The target, a carrier domain-containing protein from Burkholderiales, has the sequence: MSTTTFEAVADLLNTKFDVPRENIQLQAELQSLGLDSLMLMEFVFAVEDKFAVRIPEENLDPRQAHLTLADLCRAVDGCQAPGATLAAAA

The starting binder, a nanobody, has the sequence: EVQLVESGGGLVQPGGSLRLSCAASGSGFRNAIQAWYRQAPGKGRELVAGIFGKDLTDYADSVKGRFTISRDNAKNTLYLQMNSLRPEDTAVYYCAFLVVNRETRERGLYWGQGTLVTVSS

Here is the predicted structure of the unmutated complex.
């Protein structure tokens, strides 16, 4: 899991969703962030936009009680490999 | 450019029932995430029930088993059936639509003006 991914997600939660920075931990469950189900979906879409990825809905079911920020970052990293430059072909 | 209009609020005795409607007009909302919120006097706005995705619903713990969210896509209308109403359900109820266009990455969160539900003897 990339620390760059977590830092970007944390900044998004703090600046756009008003989640206090002290609540933004890798082990934090998404439902513990103080966001309701609709705001969580808006957050997921914002993450997709920021990283230019499409996260499969089965990987981010907000009804799962134990889905964490680490799980989200892992899903994002699964769509982007750290250091990979395959899309940069000339 | 989504406009949402709630209706169905009113005064009801404890134990009674009401059905709220939210009529949507405009474009781009058929696949929107759709939800009901409420705001009691002196409190923050809270999610009551939401539909996100096909056949996927979520409810606040305080309303589970008493409230049912549903939608009629042909009429572009969202519903909230509220049974076994309690004084603590007294609030202004709002519908909300989160419209997402993943191709353009545009997102829009739209709110109705609210409908008052009062549960009192």
């Amino acid at each position: 899991m990339s620390t760059t991914t977590f830092e970007a997600v944390a900044d998004l939660l703090n600046t756009k969703f008003d989640v206090p920075r002290e609540n933004i931990q890798l082990q934090a469950e998404l439902q513990s962030l103080g966001l309701d189900s609709l705001m969580l979906m808006e957050f997921v879409f914002a993450v997709e936009d920021k990283f230019a990825v499409r996260i499969p809905e089965e990987n981010l079911d907000p009804r799962q009680a134990h889905l964490t920020l680490a799980d989200l970052c892992r899903a994002v990293d699964g769509c982007q490999a750290p250091g990979a430059t395959l899309a940069a072909a000339a | 450019e989504v406009q949402l209009v709630e209706s169905g609020g009113g005064l009801v005795q404890p134990g009674g029932s009401l059905r709220l409607s939210c009529a949507a007009s405009g474009s781009g909302f058929r696949n929107a995430i759709q939800a009901w919120y409420r705001q009691a006097p002196g409190k923050g706005r809270e999610l009551v029930a939401g539909i996100f995705g096909k056949d996927l619903t979520d409810y606040a713990d305080s309303v589970k088993g008493r409230f049912t969210i549903s939608r009629d896509n042909a009429k572009n209308t969202l519903y909230l059936q509220m049974n076994s109403l309690r004084p603590e359900d007294t609030a202004v109820y709002y519908c909300a639509f989160l419209v997402v266009n993943r191709e353009t990455r545009e997102r829009g969160l739209y709110w109705g003006q609210g409908t008052l539900v009062t549960v009192s003897s």

Residues are numbered sequentially along each chain, not by an antibody scheme. All structures and binding effects described here are computed predictions, with no laboratory measurement behind them.

The site is largely helical, with a hydrophobic strip of target Leu38, Met41 and Phe45 lying between Asp36 and Ser37 at one end and Glu48 and Asp49 at the other. The binder covers the strip mainly with CDR3 and Ile33 of CDR1, while its framework residues Tyr37 and Leu47 meet target Asp36. Below, residues belong to the binder unless identified as the target's.

## Mutant 1: position 102

Changing arginine 102 to tyrosine lowers predicted affinity, so the starting design remains the current lead. Arg102, in CDR3, forms a salt bridge with target Glu48 and rests against target Phe45 and the like-charged Arg54. The mutant cannot be placed reliably, but losing the salt bridge may cost more here than relieving the repulsion gains.

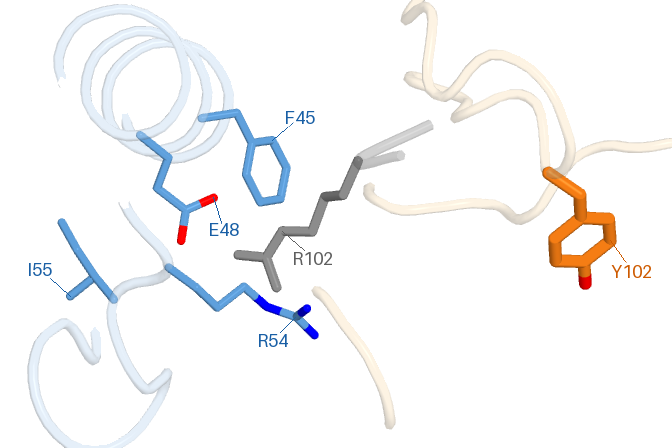
Arginine 102 (gray) to tyrosine (orange), laid onto the earlier pose, with target Phe45, Glu48, Arg54 and Ile55 (blue). Here and below, any dashes link polar atoms that lie close in one sampled model; the description keeps to bonds found in a majority of the models.

## Mutant 2: position 107

Arginine 107 to leucine, in CDR3, is predicted to stabilize the complex and is carried forward. Both side chains lie against target Phe45 and Ala46, although leucine gives up a salt bridge to target Asp49. A compact hydrocarbon probably suits this nonpolar patch better than a long, charged chain.

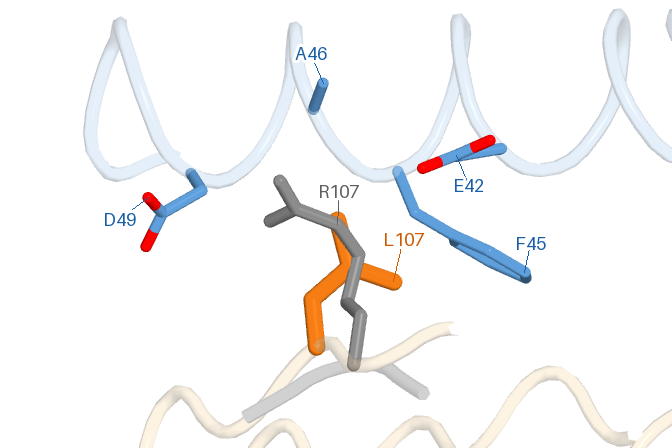
Arginine 107 to leucine, with target Glu42, Phe45, Ala46 and Asp49.

## Mutant 3: position 102

Arginine 102 to tyrosine, now alongside Leu107, ranks far worse than the current lead. No dependable structure emerges. With the bridge to target Asp49 from position 107 already gone, removing the charged partner of target Glu48 may leave this acidic pair poorly matched.

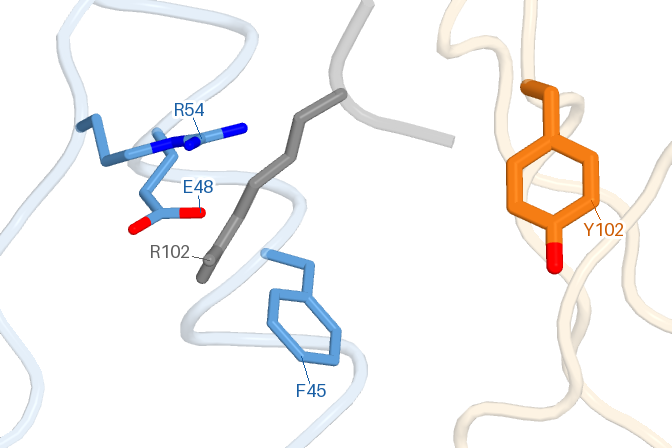
Arginine 102 to tyrosine, superimposed on the earlier pose, with target Phe45, Glu48 and Arg54.

## Mutant 4: position 100

Valine 100 to arginine is expected to hurt and is not kept. Val100, in CDR3, touches target Phe45, whereas the arginine's placement is uncertain. One possibility is that another positive charge crowds a loop already carrying Arg102 and Arg105.

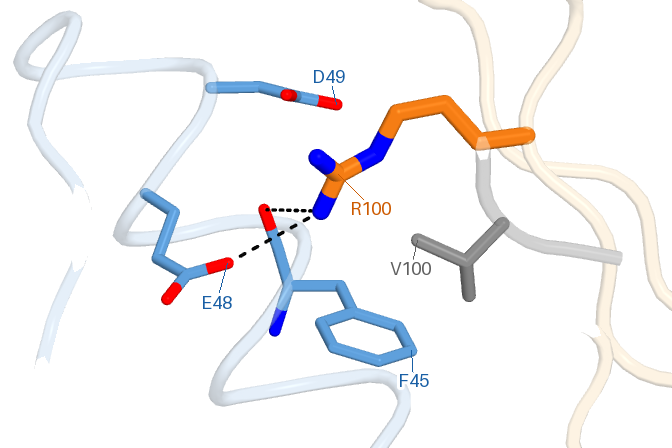
Valine 100 to arginine, with target Phe45, Glu48 and Asp49.

## Mutant 5: positions 100, 102, 107 and 109

This mutant combines valine 100 to leucine, arginine 102 to histidine, leucine 107 to phenylalanine and leucine 109 to methionine. Predicted affinity falls sharply. In the current lead, the first three positions surround target Phe45, and Leu109 contacts target Leu38, Met39 and Glu42. Added bulk or loss of the bridge to target Glu48 could be responsible, but the binding geometry is unresolved.

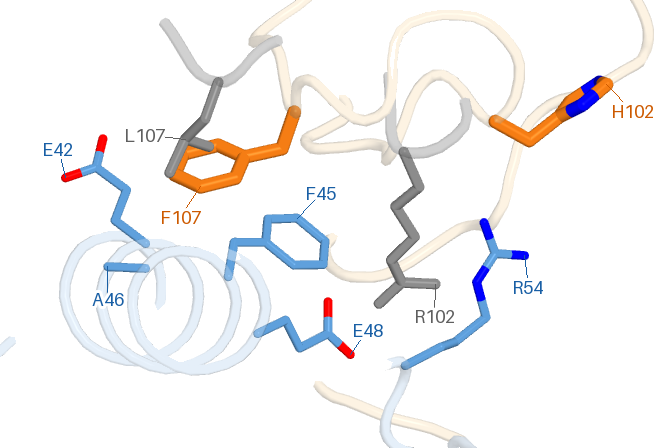
Leucine 107 to phenylalanine and arginine 102 to histidine, with target Glu42, Phe45, Ala46, Glu48 and Arg54.

## Mutant 6: position 52

Phenylalanine 52 to histidine, in CDR2, is predicted to be severely damaging. Phe52 sits against target Ser37 and Leu38. The smaller, more polar ring presumably covers that leucine less well, although there is no trustworthy model to confirm this.

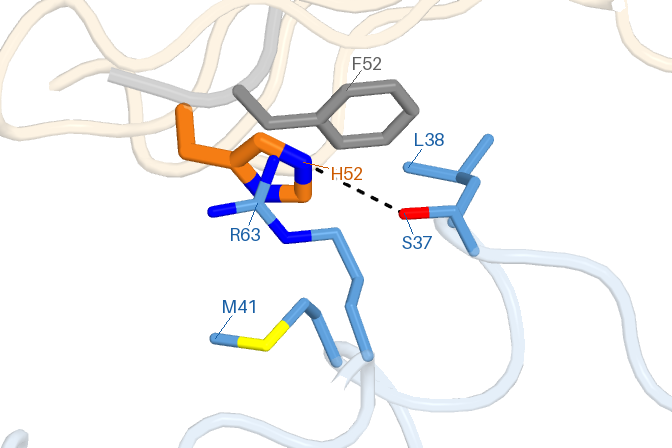
Phenylalanine 52 to histidine, with target Ser37, Leu38, Met41 and Arg63.

## Mutant 7: positions 52, 56, 107 and 109

Together, phenylalanine 52 to serine, leucine 56 to tyrosine, leucine 107 to proline and leucine 109 to isoleucine rank far worse. Leu56, in CDR2, touches target Arg63, while the other three original residues line the target helix. Serine removes an aromatic surface and proline may distort CDR3, but the mutant's orientation is unclear and no single cause can be assigned.

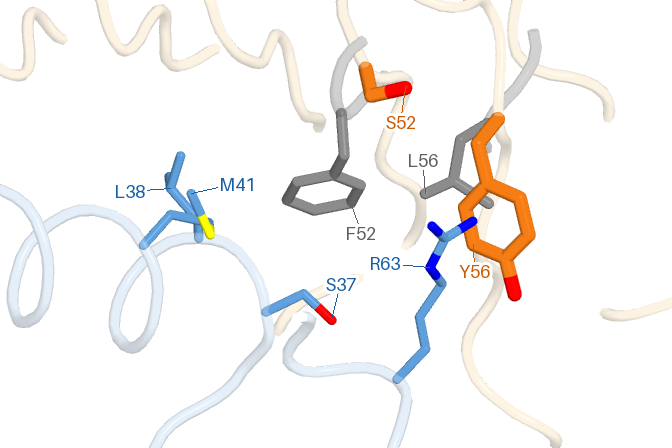
Leucine 56 to tyrosine and phenylalanine 52 to serine, with target Ser37, Leu38, Met41 and Arg63.

## Mutant 8: positions 98, 100, 102 and 105

Leucine 98 to phenylalanine, valine 100 to glycine, arginine 102 to lysine and arginine 105 to asparagine are jointly predicted to destabilize the complex greatly. In the current lead, Leu98 fits against target Met41, Glu42 and Phe45, and Arg105 pairs with target Asp49. Without a reliable structure, crowding at 98, a looser backbone and lost charge all remain plausible causes.

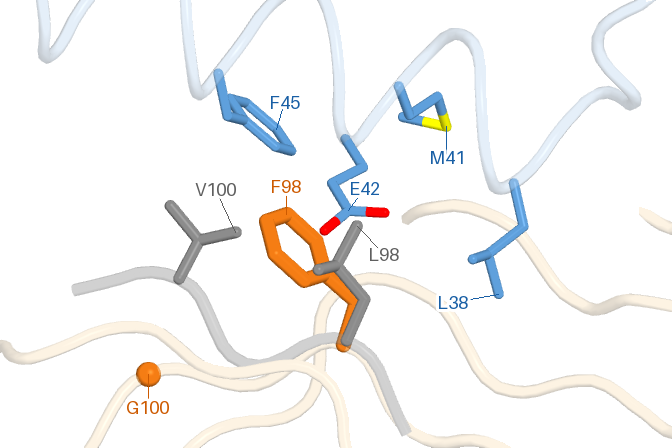
Leucine 98 to phenylalanine and valine 100 to glycine, laid onto the earlier pose, with target Leu38, Met41, Glu42 and Phe45.

## Mutant 9: position 58

With aspartate 58 to glutamate, in CDR2, predicted affinity rises, and the mutant becomes the current lead. Asp58, hydrogen-bonded to target Ser37 in the starting design, only grazes it by this stage. Glu58 makes that bond, suggesting that an extra methylene gives the carboxylate useful reach.

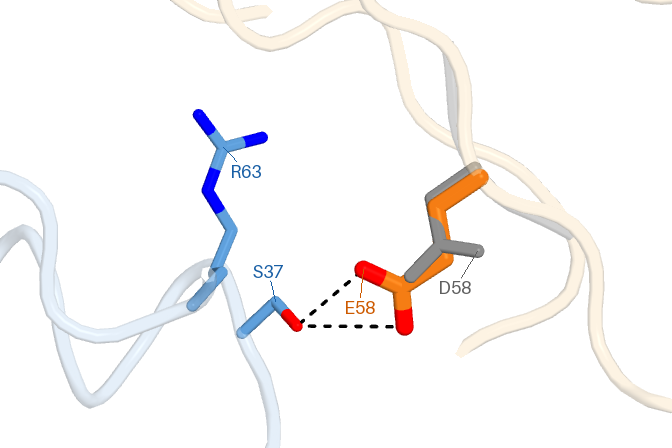
Aspartate 58 to glutamate, with target Ser37 and Arg63.

## Mutant 10: positions 53, 100, 102 and 105

This mutant combines glycine 53 to arginine, valine 100 to arginine, arginine 102 to tyrosine and arginine 105 to valine. It ranks better, and all four substitutions are carried forward.

Where Gly53 has no persistent contact, Arg53 extends from CDR2 to lie against target Met41, form a salt bridge with target Glu57 and hydrogen-bond to the backbone of target Leu60. Arg100 stays on target Phase45 and adds bridges to target Glu48 and Asp49. Tyr102 hydrogen-bonds to target Glu48 without placing a positive charge beside target Arg54. Position 105 shifts from target Ala52 to the target's terminal Ala90, while Ile33 and Leu98 gain contact with target Phe45.

Arg100 and Tyr102 each rank worse when introduced alone. Together they may move the positive charge to a better position, although the other two substitutions could also account for the gain.

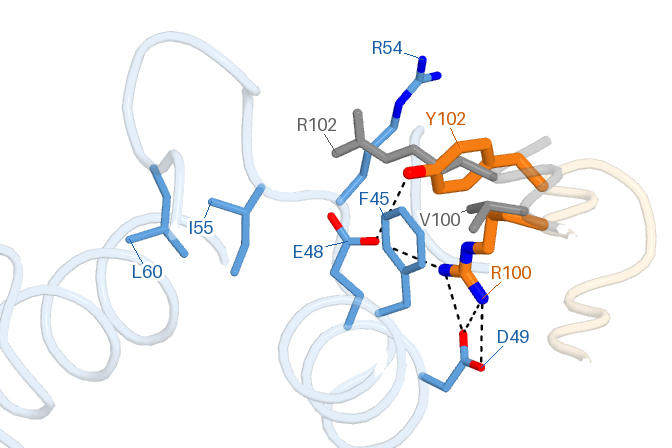
Arginine 102 to tyrosine and valine 100 to arginine, with target Phe45, Glu48, Asp49 and Arg54.

## Mutant 11: position 56

Leucine 56 to serine is predicted to be advantageous and is retained. Leu56 now merely brushes target Arg63, whereas Ser56 hydrogen-bonds to it. A small hydroxyl-bearing residue seems a better partner than a hydrocarbon for this charged neighbour.

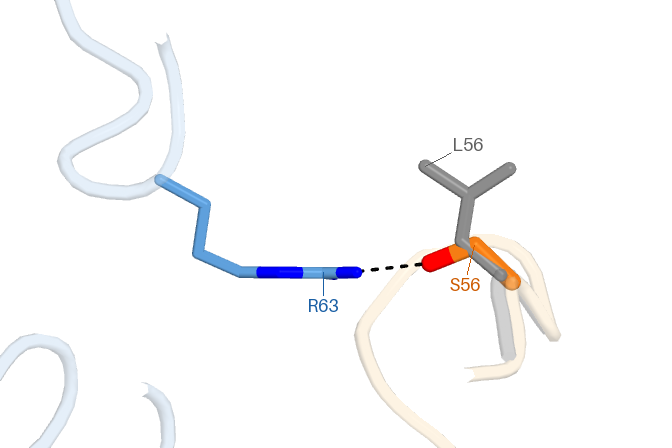
Leucine 56 to serine, with target Arg63.

## Mutant 12: position 100

Reverting arginine 100 to valine makes predicted affinity fall steeply. Valine still touches target Phe45 but cannot bridge to target Glu48 and Asp49. Tyr102 also loses its hold on target Glu48, and Arg53 shifts its packing from target Glu57 to Phase45. This isolates Arg100 as important in the current lead, probably for both its charge and its support of neighbouring contacts.

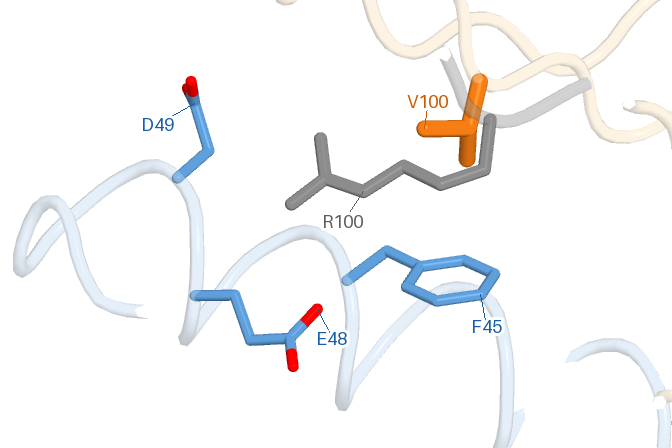
Arginine 100 to valine, with target Phe45, Glu48 and Asp49.

## Mutant 13: positions 53, 98, 102 and 109

Arginine 53 to asparagine, leucine 98 to methionine, tyrosine 102 to aspartate and leucine 109 to valine are together expected to hurt badly. Asn53 replaces the salt bridge to target Glu57 with a hydrogen bond, and Asp102 loses tyrosine's contacts, perhaps repelled by target Glu48. Val109 no longer reaches target Met39, and Arg100 loses its bridge to target Asp49. Met98 adds contact with target Leu38, apparently too little to compensate.

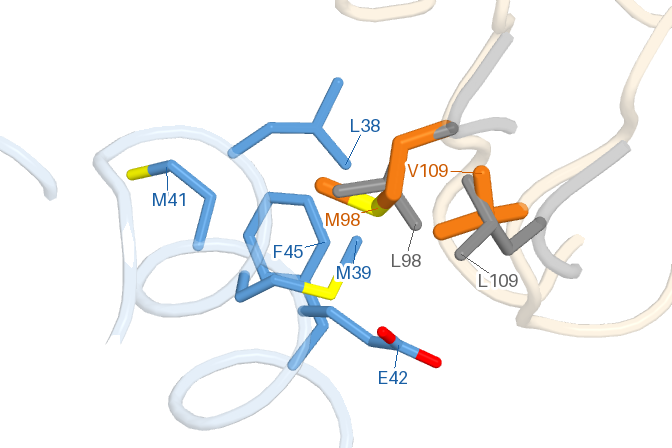
Leucine 98 to methionine and leucine 109 to valine, with target Leu38, Met39, Met41, Glu42 and Phe45.

## Mutant 14: positions 52, 53, 98 and 102

The combination of phenylalanine 52 to alanine, arginine 53 to isoleucine, leucine 98 to aspartate and tyrosine 102 to lysine ranks far worse. It removes the ring covering target Leu38 and Met41, the charge paired with target Glu57 and the tyrosine bonded to target Glu48. It also puts an acid where leucine meets target Glu42. Any of these could contribute, and no clear binding mode is predicted.

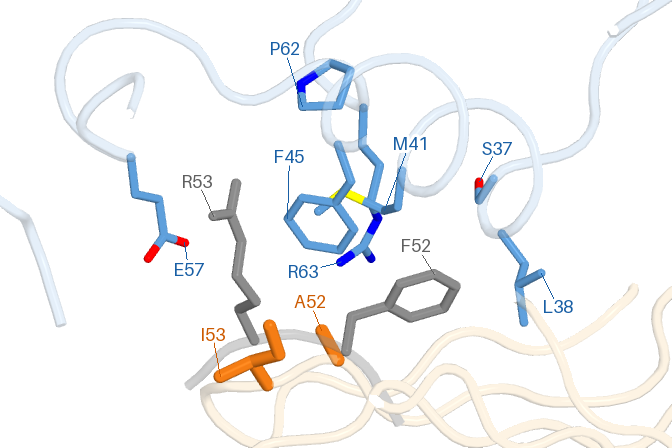
Arginine 53 to isoleucine and phenylalanine 52 to alanine, superimposed on the earlier pose, with target residues including Leu38, Met41, Glu57 and Arg63.

## Mutant 15: position 58

Returning glutamate 58 to aspartate is predicted to destabilize the complex, so glutamate stays. Both hydrogen-bond to target Ser37 here, but only Glu58 forms a salt bridge with target Arg63, again suggesting that reach matters. Farther away, Arg53 loses contact with target Met41, and Tyr102 with target Glu48.

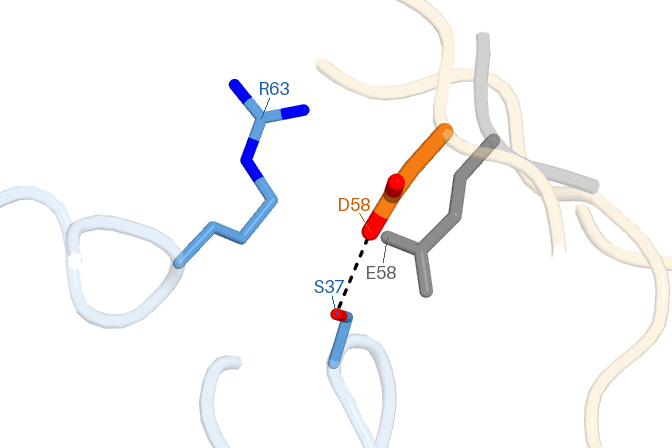
Glutamate 58 to aspartate, with target Ser37 and Arg63.

## Mutant 16: position 52

Phenylalanine 52 to histidine, repeated in the current lead, lowers predicted affinity. Phe52 now spans target Ser37, Leu38, Met41 and Arg63, of which histidine keeps only Arg63. Arg53 loses packing against target Met41 and Glu57, and Glu58 loses its salt bridge, so the phenyl ring may also organize the surrounding CDR2 contacts.

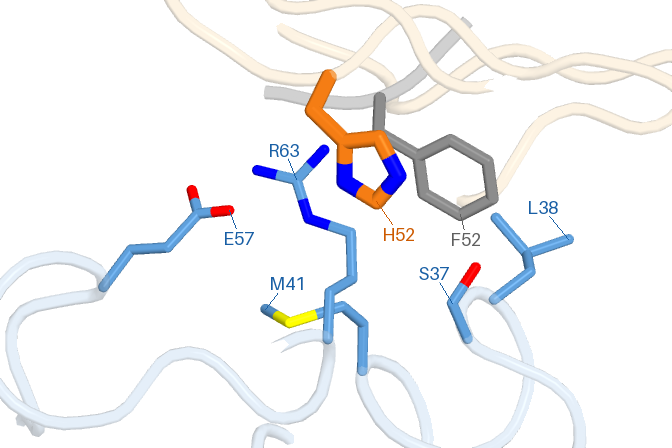
Phenylalanine 52 to histidine, with target Ser37, Leu38, Met41, Glu57 and Arg63.

## Mutant 17: position 98

Leucine 98 to histidine is predicted to be highly damaging and is discarded. Leu98 lies at the centre of the site, against target Met41, Glu42 and Phase45. The mutant cannot be positioned with confidence, but a rigid, polar ring is probably ill suited to this mostly hydrophobic surface.

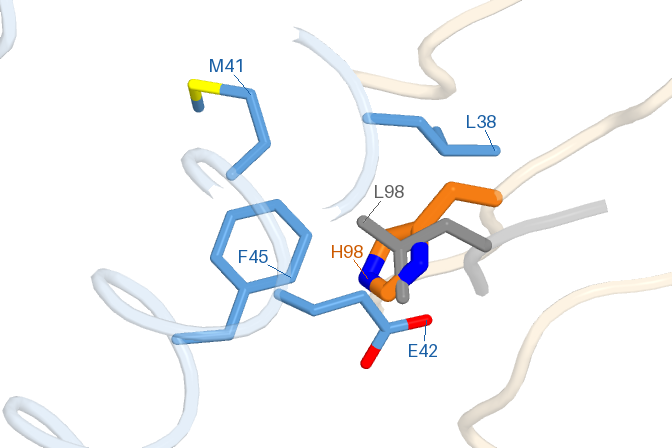
Leucine 98 to histidine, with target Leu38, Met41, Glu42 and Phe45.

## The final design and the target's preferences

The best design overall is mutant 11: EVQLVESGGGLVQPGGSLRLSCAASGSGFRNAIQAWYRQAPGKGRELVAGIFRKDSTEYADSVKGRFTISRDNAKNTLYLQMNSLRPEDTAVYYCAFLVRNYETVELGLYWGQGTLVTVSS

It differs from the start by Arg53, Ser56, Glu58, Arg100, Tyr102, Val105 and Leu107. It ranks far better than the starting design, and its interface is predicted with moderate confidence.

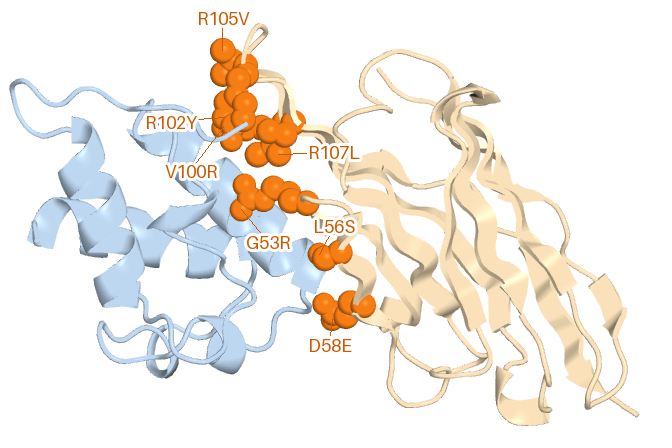
The final complex, with the target pale blue, the binder pale orange and side chains that differ from the start as orange spheres.

The predictions favor hydrophobic cover for the target helix from Leu38 to Ala46, supplied by phenylalanine at 52 and leucines at 98, 107 and 109. Position 109 is varied only in combinations, so its preference is less certain, and the contacts of Ile33, Tyr37 and Leu47 go untested.

Around this core, they favor complementary polar groups: serine at 56 for target Arg63, glutamate at 58 for target Ser37 and Arg63, and arginine at 100 for target Glu48 and Asp49. Arg100 is favored only in the company of Arg53, which pairs with target Glu57, Tyr102, which bonds to target Glu48, and Val105. The separate contributions of these three are unknown.

The predictions argue against polar rings at 52 and 98, a shorter acid at 58, and leaving target Glu48 without a positively charged partner.